The target is ADP-ribosylation/crystallin J1 from Weeksellaceae.

Target sequence: MKTITLYRPVGEKEMILIIENNYKKFPPRLEWQPIFYPVLNVDYASEIAEKWNTRDEAGNYLGFVTEFEVLEEIVNKYPAQNVGARNHNELWVPSEEMDTFNQAIV

Starting minibinder sequence: RPDPDDPADIRFEAHIADNSDQALRALIRILRAIAERDAVEVEYRDGRVDIEAGNIRLVVEIDGDDNVSPEARDEFRRFLEELNQ

A model of the two together, with the target as the first chain:
């Protein structure tokens, strides 16, 4: 079964929830957060964590880069979106599809 | 260390720009959450602390960091001693 490796920069609160779910799934999005943004390369995730999470007082200046594999058939539902530099590639997963996305993490 | 019969699906690496009182206290919360599920190993070396927790490894400078108050440094050390008991 084929998988794609994805990354996501997260702050303290989200990381605690991931730990509390035994490293198996990401928490649901907040009501005002309609899109979940995994990214396609570790350098981009690290850049986000270093520029945003480690500068965010509300997250106590902690950043974490998460790494996980997702079933390729699920990843293929979300065409990669480039949002800047050549490696700024991410997926746009609607919040209402988070349960299905989480179930595809292996 | 995660249970080898139920390995972590989501792995992670910590990123900390600078040590600060706020960041150290938040790190205590993270390490406490990990410690409820995995072993946390702490080793003191030359004014530094090496921490292995779950699937991460951290090095924290304790001595000589002007960005951290003595109070926060003492709080962090007491927490690490609690973990080693």
């Amino acid at each position: 079964m084929k998988t794609i490796t994805l990354y996501r920069p997260v702050g303290e609160k989200e990381m605690i929830l991931i730990i509390e779910n035994n490293y198996k799934k990401f928490p649901p999005r907040l009501e005002w957060q309609p899109i979940f943004y995994p990214v396609l390369n570790v350098d981009y995730a690290s850049e986000i964590a270093e520029k945003w999470n480690t500068r965010d007082e509300a997250g106590n200046y902690l950043g974490f880069v998460t790494e996980f594999e997702v079933l390729e058939e699920i990843v293929n539902k979300y065409p990669a979106q480039n949002v800047g530099a050549r490696n700024h590639n991410e997926l746009w997963v609607p919040s209402e599809e988070m349960d299905t996305f989480n179930q595809a993490i292996v | 260390r995660p249970d080898p019969d139920d390995p972590a699906d989501i792995r992670f690496e910590a990123h900390i720009a600078d040590n600060s009182d706020q960041a150290l206290r938040a790190l205590i919360r993270i390490l406490r959450a990990i410690a409820e599920r995995d072993a946390v190993e702490v080793e003191y070396r030359d004014g530094r602390v090496d921490i292995e927790a779950g699937n991460i490894r951290l090095v924290v400078e304790i001595d000589g960091d002007d960005n951290v108050s003595p109070e926060a440094r003492d709080e962090f050390r007491r927490f690490l001693e609690e973990l080693n008991q």

All structures and binding effects here are computational predictions, with no experimental measurement behind them.

## Round 1: I30V + I34M

Both substitutions fall in the binder's first helix, where Ile30 packs against the target's Met15, Ile16, Ile19 and Phe64, and Ile34 against Ile19. Predicted affinity increases, and the pair enters the running best. Val30 keeps the Ile16 and Phe64 contacts, Met34 stays on Ile19, and binder Ala33 now reaches the target's Ile16 and Ile19. The helix may sit better on this hydrophobic patch, though neither substitution can be credited separately here.

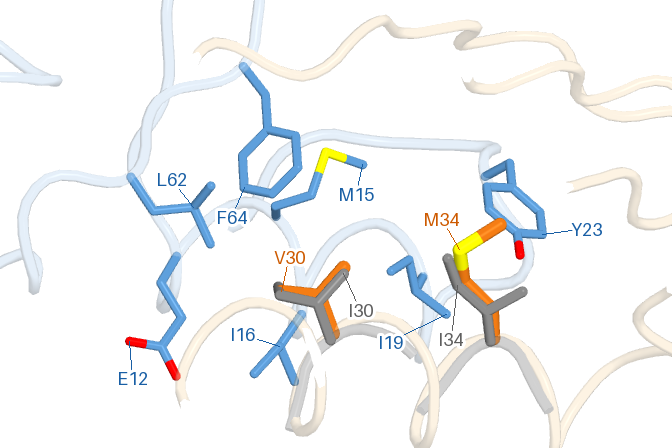
I30V + I34M near target Met15, Ile16, Ile19 and Phe64, with old side chains gray, new ones orange and target residues blue. The close-ups each come from a single predicted structure, whose polar contacts are dashed; only those that persist from model to model count as bonds in the text.

## Round 2: Q22E + A23G

Earlier in that helix, Gln22 hydrogen-bonds to the target's Asn60 and Glu57 backbone and packs on Asn60 and Tyr61. Binder Ala23 only grazes target residues 60 to 62. Predicted affinity holds about level, so the running best stands. Glu22 retains just the Tyr61 contact, and Gly23 remains marginal. New packing, including binder Leu27 on target Leu62, may offset the lost hydrogen bonds.

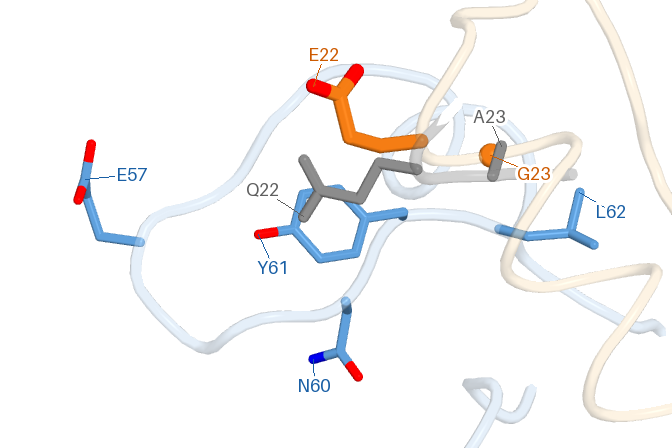
Q22E + A23G beside target Glu57, Asn60, Tyr61 and Leu62.

## Round 3: Q22E

This time only Gln22, the binder's link to target Glu57, Asn60 and Tyr61, is replaced. Again there is little change in predicted affinity, and the substitution is not kept. Glu22 loses both hydrogen bonds but rests on Tyr61, joined by binder Ala23. Those bonds appear dispensable, perhaps because water serves as an equally good partner.

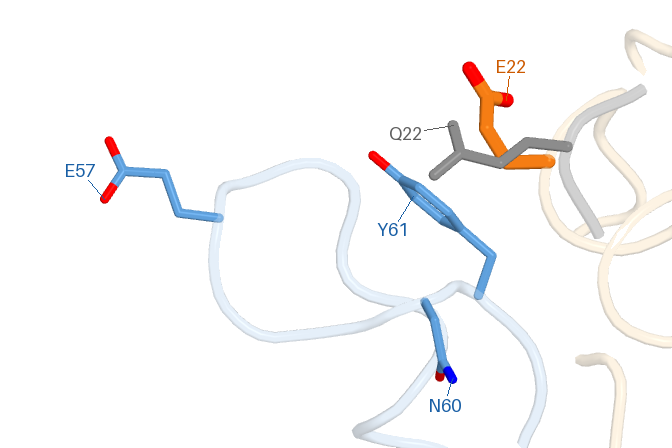
Q22E with target Glu57, Asn60 and Tyr61.

## Round 4: F12P

Phe12, in the binder's first strand, lies against the target's Met15, Tyr23, Phe64 and Thr66. With proline there, predicted affinity increases, and F12P is carried forward. Pro12 touches only Met15 and Phe64, so added packing is not the explanation. Proline restricts the backbone and takes up less room, either of which might help the strand settle against the target.

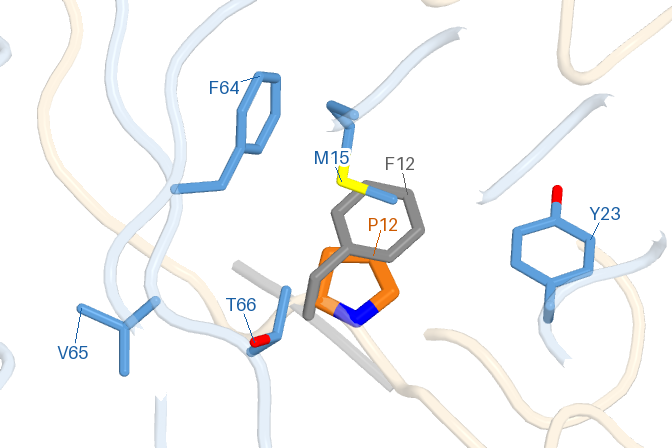
F12P among target Met15, Tyr23, Phe64 and Thr66.

## Round 5: I16H

Further along the strand, binder Ile16 packs on target Glu50 and shares a backbone hydrogen bond with Gly63. Predicted affinity decreases sharply, and isoleucine stays. The binder adopts a different pose, with His16 only brushing target Arg55. Isoleucine's branched side chain favors strand geometry, and a more polar ring may fail to hold this pairing in place.

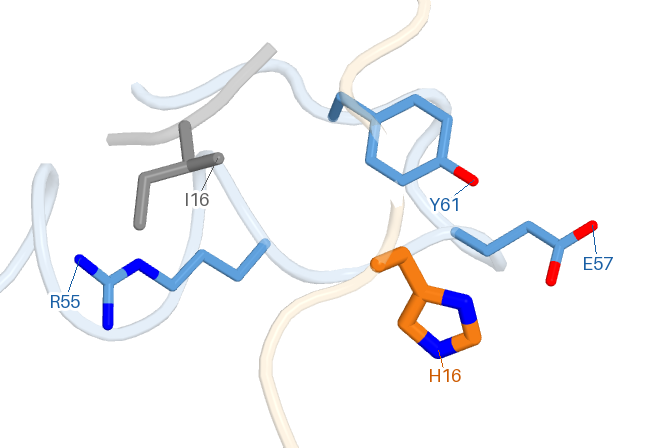
I16H near target Arg55, Glu57 and Tyr61, with the old binder laid onto the new pose.

## Round 6: I10L

Ile10, in the loop before the binder's first strand, is surrounded by target Ile18, Tyr23, Lys24, Lys25, Phe26, Thr66 and Ile105, and its backbone bonds to Tyr23. The swap brings a large decrease in predicted affinity and is dropped. The pose shifts and Leu10 finds no stable contact, while binder Pro7, Ala8 and Arg11 also lose interactions. Since leucine matches isoleucine in size, the pocket seems to select for shape.

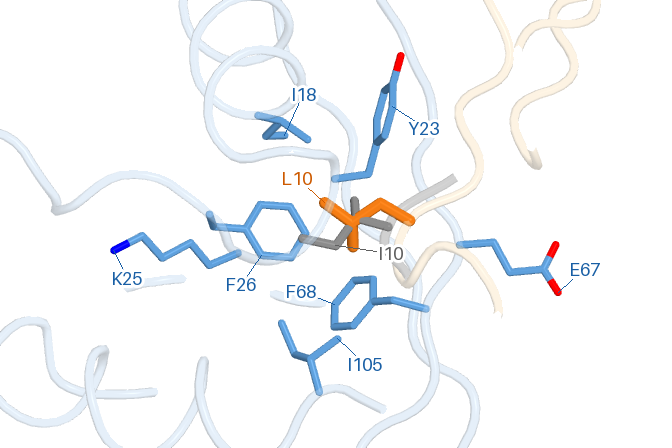
I10L with target Ile18, Tyr23, Lys25, Phe26 and Ile105.

## Round 7: Q22R + I56A

Binder Gln22 contacts target Glu57, Asn60 and Tyr61, while Ile56, in the binder's fourth strand, packs on target Tyr23. Predicted affinity decreases, and neither substitution is retained. Arg22 keeps the hydrogen bonds and adds a salt bridge to Glu57, and Ala56 still touches Tyr23. Shrinking residue 56 could loosen the packing, but the cost cannot be assigned to either change.

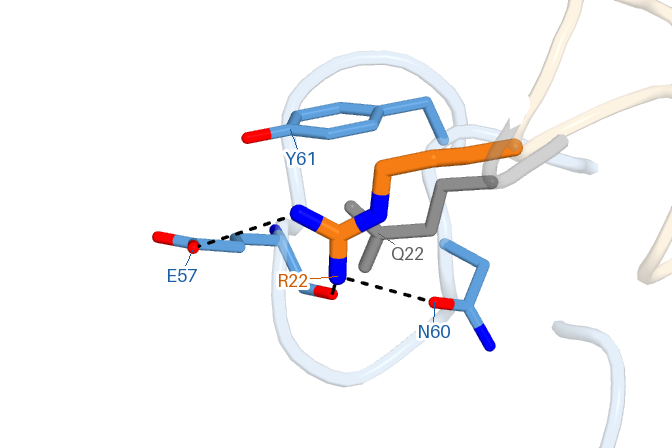
Q22R beside target Glu57, Asn60 and Tyr61.

## Round 8: P12E + R37V

The binder's Pro12 rests on target Met15 and Phe64. Its Arg37, late in the first helix, packs on target Ile19 and hydrogen-bonds to Asn22. Together the substitutions decrease predicted affinity greatly, leaving the running best unchanged. Binder Glu12 touches only Phe64, and Val37 only Ile19. A charge beside a hydrophobic patch and a lost hydrogen bond are both plausible causes.

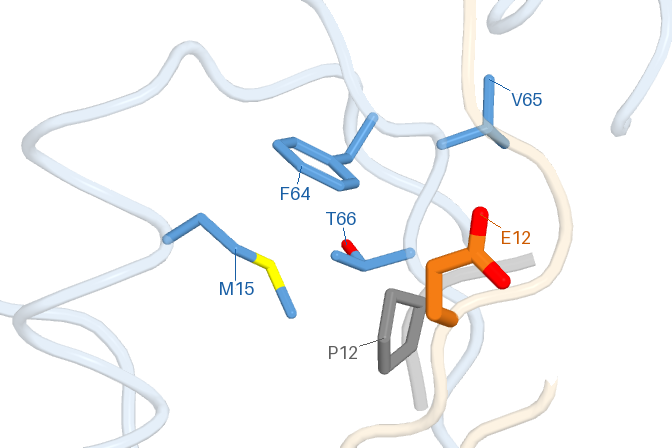
P12E near target Met15, Phe64, Val65 and Thr66.

## Round 9: R11Y

Arg11, in the binder's first strand, forms salt bridges with target Glu67 and Glu69 and a backbone hydrogen bond with Glu67. Predicted affinity is essentially unchanged, and arginine remains. Tyr11 gives up both salt bridges but preserves the backbone bond, suggesting that strand pairing matters more here than charge.

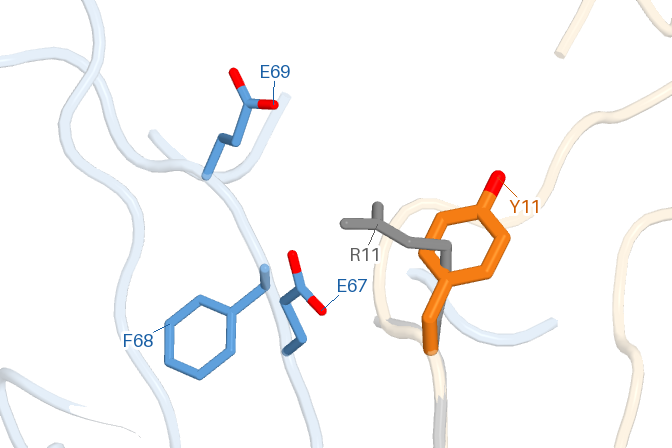
R11Y alongside target Glu67, Phe68 and Glu69.

## Round 10: A23I + I56Y

Binder Ala23 lightly touches target Asn60, Tyr61 and Leu62, and binder Ile56 packs on target Tyr23. A steep decrease in predicted affinity follows, and the pair is discarded. The complex cannot be modelled with confidence, so no new contacts can be read from it. Either larger side chain might crowd the interface or the binder's own fold.

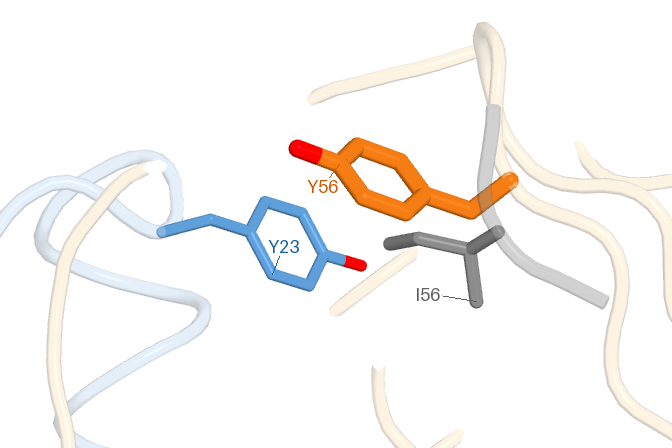
I56Y with target Tyr23.

## Round 11: E13Y

Glu13, in the binder's first strand, makes a backbone hydrogen bond with target Val65 and sits near the like-charged Glu67. Predicted affinity barely moves, so the running best is kept. Tyr13 preserves the bond and packs on target Val42 and Glu67, while binder Ala33 loses target Ile16. Removing the charge repulsion does not appear sufficient for a gain.

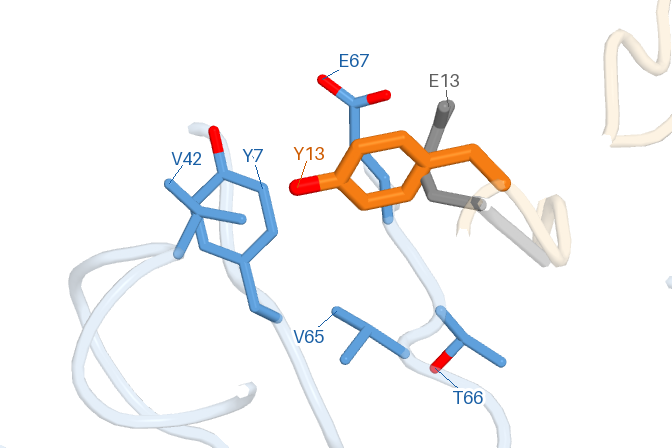
E13Y near target Tyr7, Val42, Val65 and Glu67.

## Round 12: I10F

Binder Ile10 fills the pocket that includes target Ile18, Tyr23, Phe26, Thr66 and Ile105. Phenylalanine decreases predicted affinity by a wide margin and is set aside. The ring keeps most of the contacts and reaches Phe68, but the Thr66 contact and the backbone bond to Tyr23 disappear. Binder Asp6, Pro7 and Ala8 also lose their partners. As with leucine, a different shape seems to dislodge the surrounding loop.

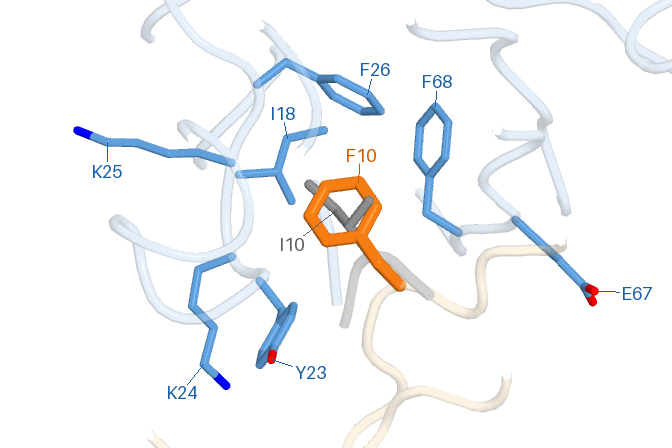
I10F among target Ile18, Tyr23, Lys24, Phe26 and Phe68.

## Round 13: V30I + L58V

Binder Val30 packs on target Ile16 and Phe64, and Leu58, in the binder's fourth strand, also meets Phe64. Predicted affinity decreases substantially, and both original residues stay. Ile30 adds target Glu12 and Met15, Val58 still touches Phe64, and binder Ala26 loses Glu12. Enlarging one residue while shrinking the other may upset the fit around Phe64, though their shares are unresolved.

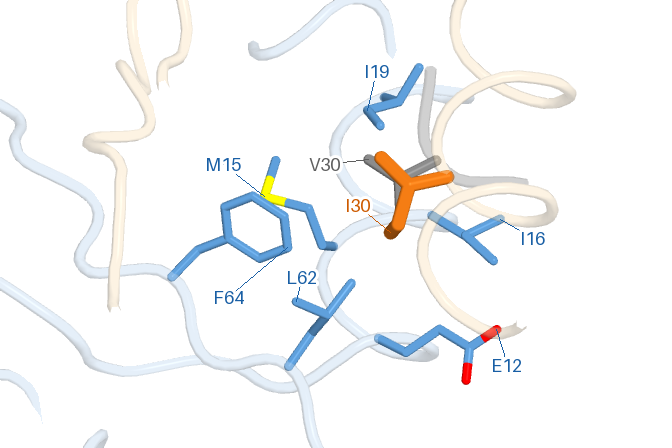
V30I with target Glu12, Met15, Ile16 and Phe64.

## Round 14: D6L

In the binder's N-terminal loop, Asp6 forms a salt bridge with target Lys24. The result is a decrease in predicted affinity, so aspartate is retained. Leu6 makes no lasting contact, and binder Pro7 loses its backbone hydrogen bond to Lys24. The charge pair probably helps tether this loop.

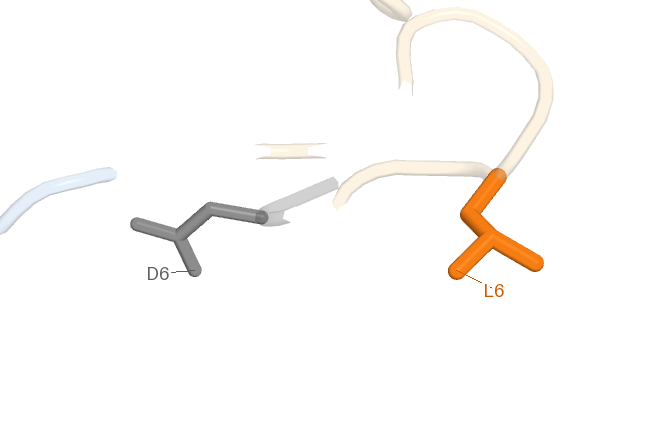
D6L with the old binder laid onto the new pose and no target residue close enough to draw.

## Round 15: E13L

Binder Glu13, backbone-bonded to target Val65 and close to the negative Glu67, now becomes leucine. Predicted affinity increases, and E13L joins the running best. Leu13 keeps the bond and packs on target Tyr7 and Glu67. Along the same strand, binder His15 gains target Phe64 and binder Ile16 gains Ser46. Tyrosine also removed the charge, so leucine's advantage may lie in its fit against Tyr7.

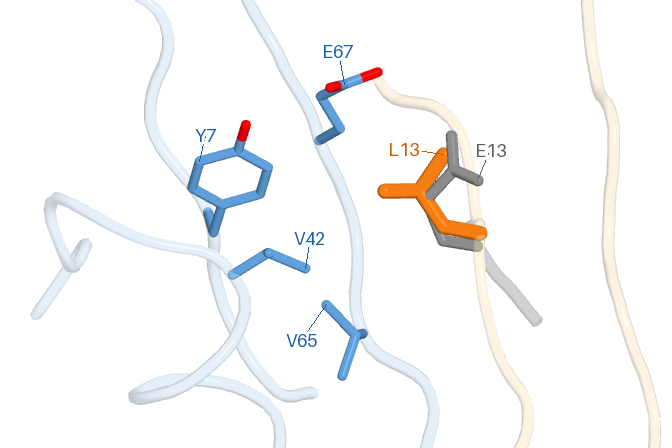
E13L near target Tyr7, Val42, Val65 and Glu67.

## Round 16: A8Y

Ala8, in the binder's N-terminal loop, rests against target Tyr23. Predicted affinity decreases with the substitution, which is not adopted. Tyr8 still packs on Tyr23, but binder Asp6, Pro7 and Asp9 each lose an interaction with target Lys24. The bulky ring likely pushes the loop out of position.

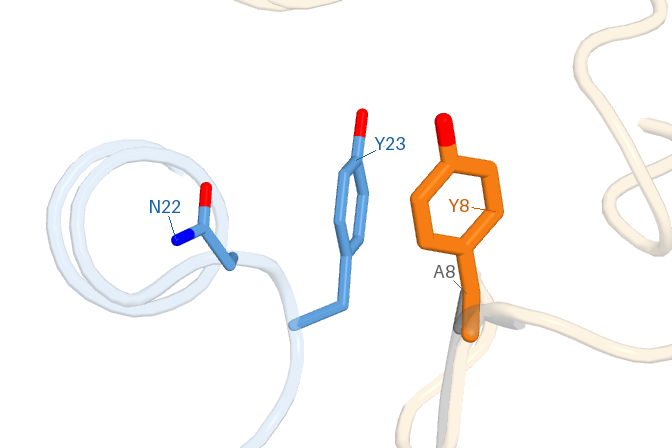
A8Y beside target Asn22 and Tyr23.

## Round 17: V30I

Binder Val30 currently contacts target Glu12, Ile16 and Phe64. Restoring the starting isoleucine on its own decreases predicted affinity, so valine stays. Ile30 adds target Met15, while binder Ala23 loses target Tyr61. The extra methyl group may nudge the helix out of place. This suggests that position 30 contributed to both the gain in round 1 and the loss in round 13.

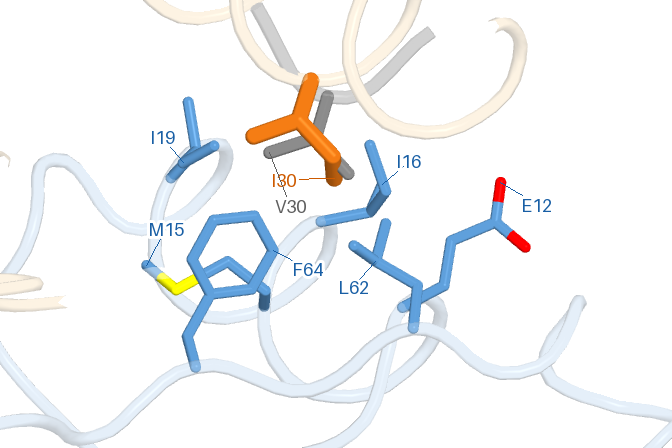
V30I among target Glu12, Met15, Ile16 and Phe64.

## Round 18: D9L

Asp9, in the binder's N-terminal loop, bonds through its backbone to target Tyr23, packs on Lys24 and Val106, and forms a salt bridge with Lys24. No appreciable change in predicted affinity results, and the running best stands. Leu9 keeps the backbone bond and packing and adds target Ile105, which may compensate for the missing salt bridge.

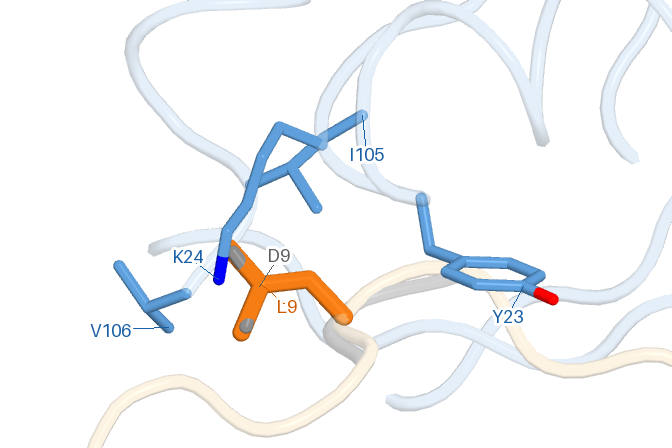
D9L with target Tyr23, Lys24, Ile105 and Val106.

## Round 19: L58Y

Leu58 extends from the binder's fourth strand to pack on target Phe64. With tyrosine, predicted affinity decreases, and leucine is kept. Tyr58 has no consistent contact with the target, and binder Arg37 loses its hydrogen bond to the target's Glu20 backbone. The larger, more polar side chain probably cannot occupy leucine's place beside Phe64.

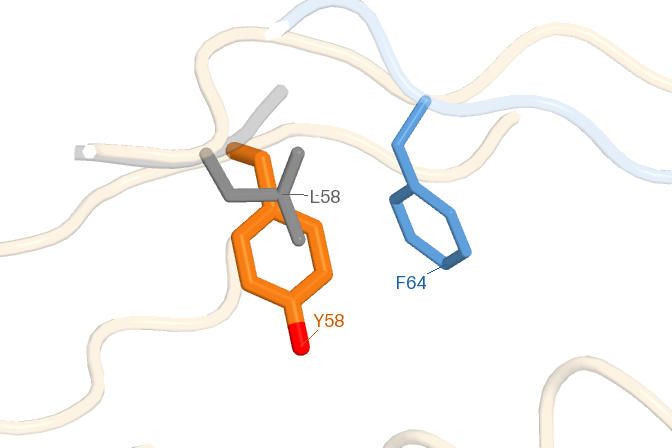
L58Y near target Phe64.

## The final design

The best design overall comes from round 15 and carries F12P + E13L + I30V + I34M. Its predicted affinity is far higher than that of the starting design, and its interface is modelled with confidence.

Final sequence: RPDPDDPADIRPLAHIADNSDQALRALIRVLRAMAERDAVEVEYRDGRVDIEAGNIRLVVEIDGDDNVSPEARDEFRRFLEELNQ

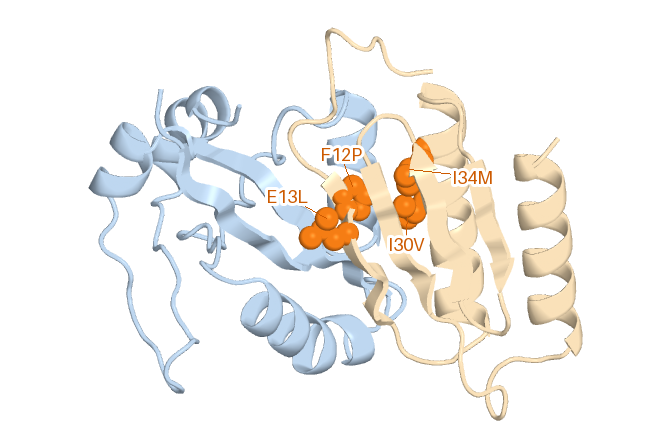
The final complex, with the target pale blue, the binder pale orange and side chains that differ from the start as orange spheres.

## What this target wants

The predictions favor a binder whose first strand pairs with the target's backbone, with binder residues 11 to 18 bonding to Glu67, Val65, Gly63 and Tyr61. Along that strand they favor proline over phenylalanine at 12, leucine at 13 against target Tyr7, and isoleucine over histidine at 16.

The preceding loop appears anchored by binder Ile10, in the pocket formed by target Ile18, Tyr23, Phe26, Thr66 and Ile105. Both leucine and phenylalanine are strongly disfavored there. The loop also does best with aspartate at 6, facing target Lys24, and a small residue at 8.

Over the hydrophobic patch around target Ile16, Ile19 and Phe64, the predictions favor moderate nonpolar side chains, with valine rather than isoleucine at binder position 30 and leucine rather than tyrosine at 58. Binder Met34, Arg37 and Ile56 also contact the target, but were only varied in pairs, so their individual value is uncertain.

The side-chain salt bridges or hydrogen bonds at binder positions 9, 11 and 22 can each be given up with little predicted effect. What the predictions argue against is bulk in snug sites and any change that unsettles the loop or the strand pairing, even when the new side chain touches more of the target.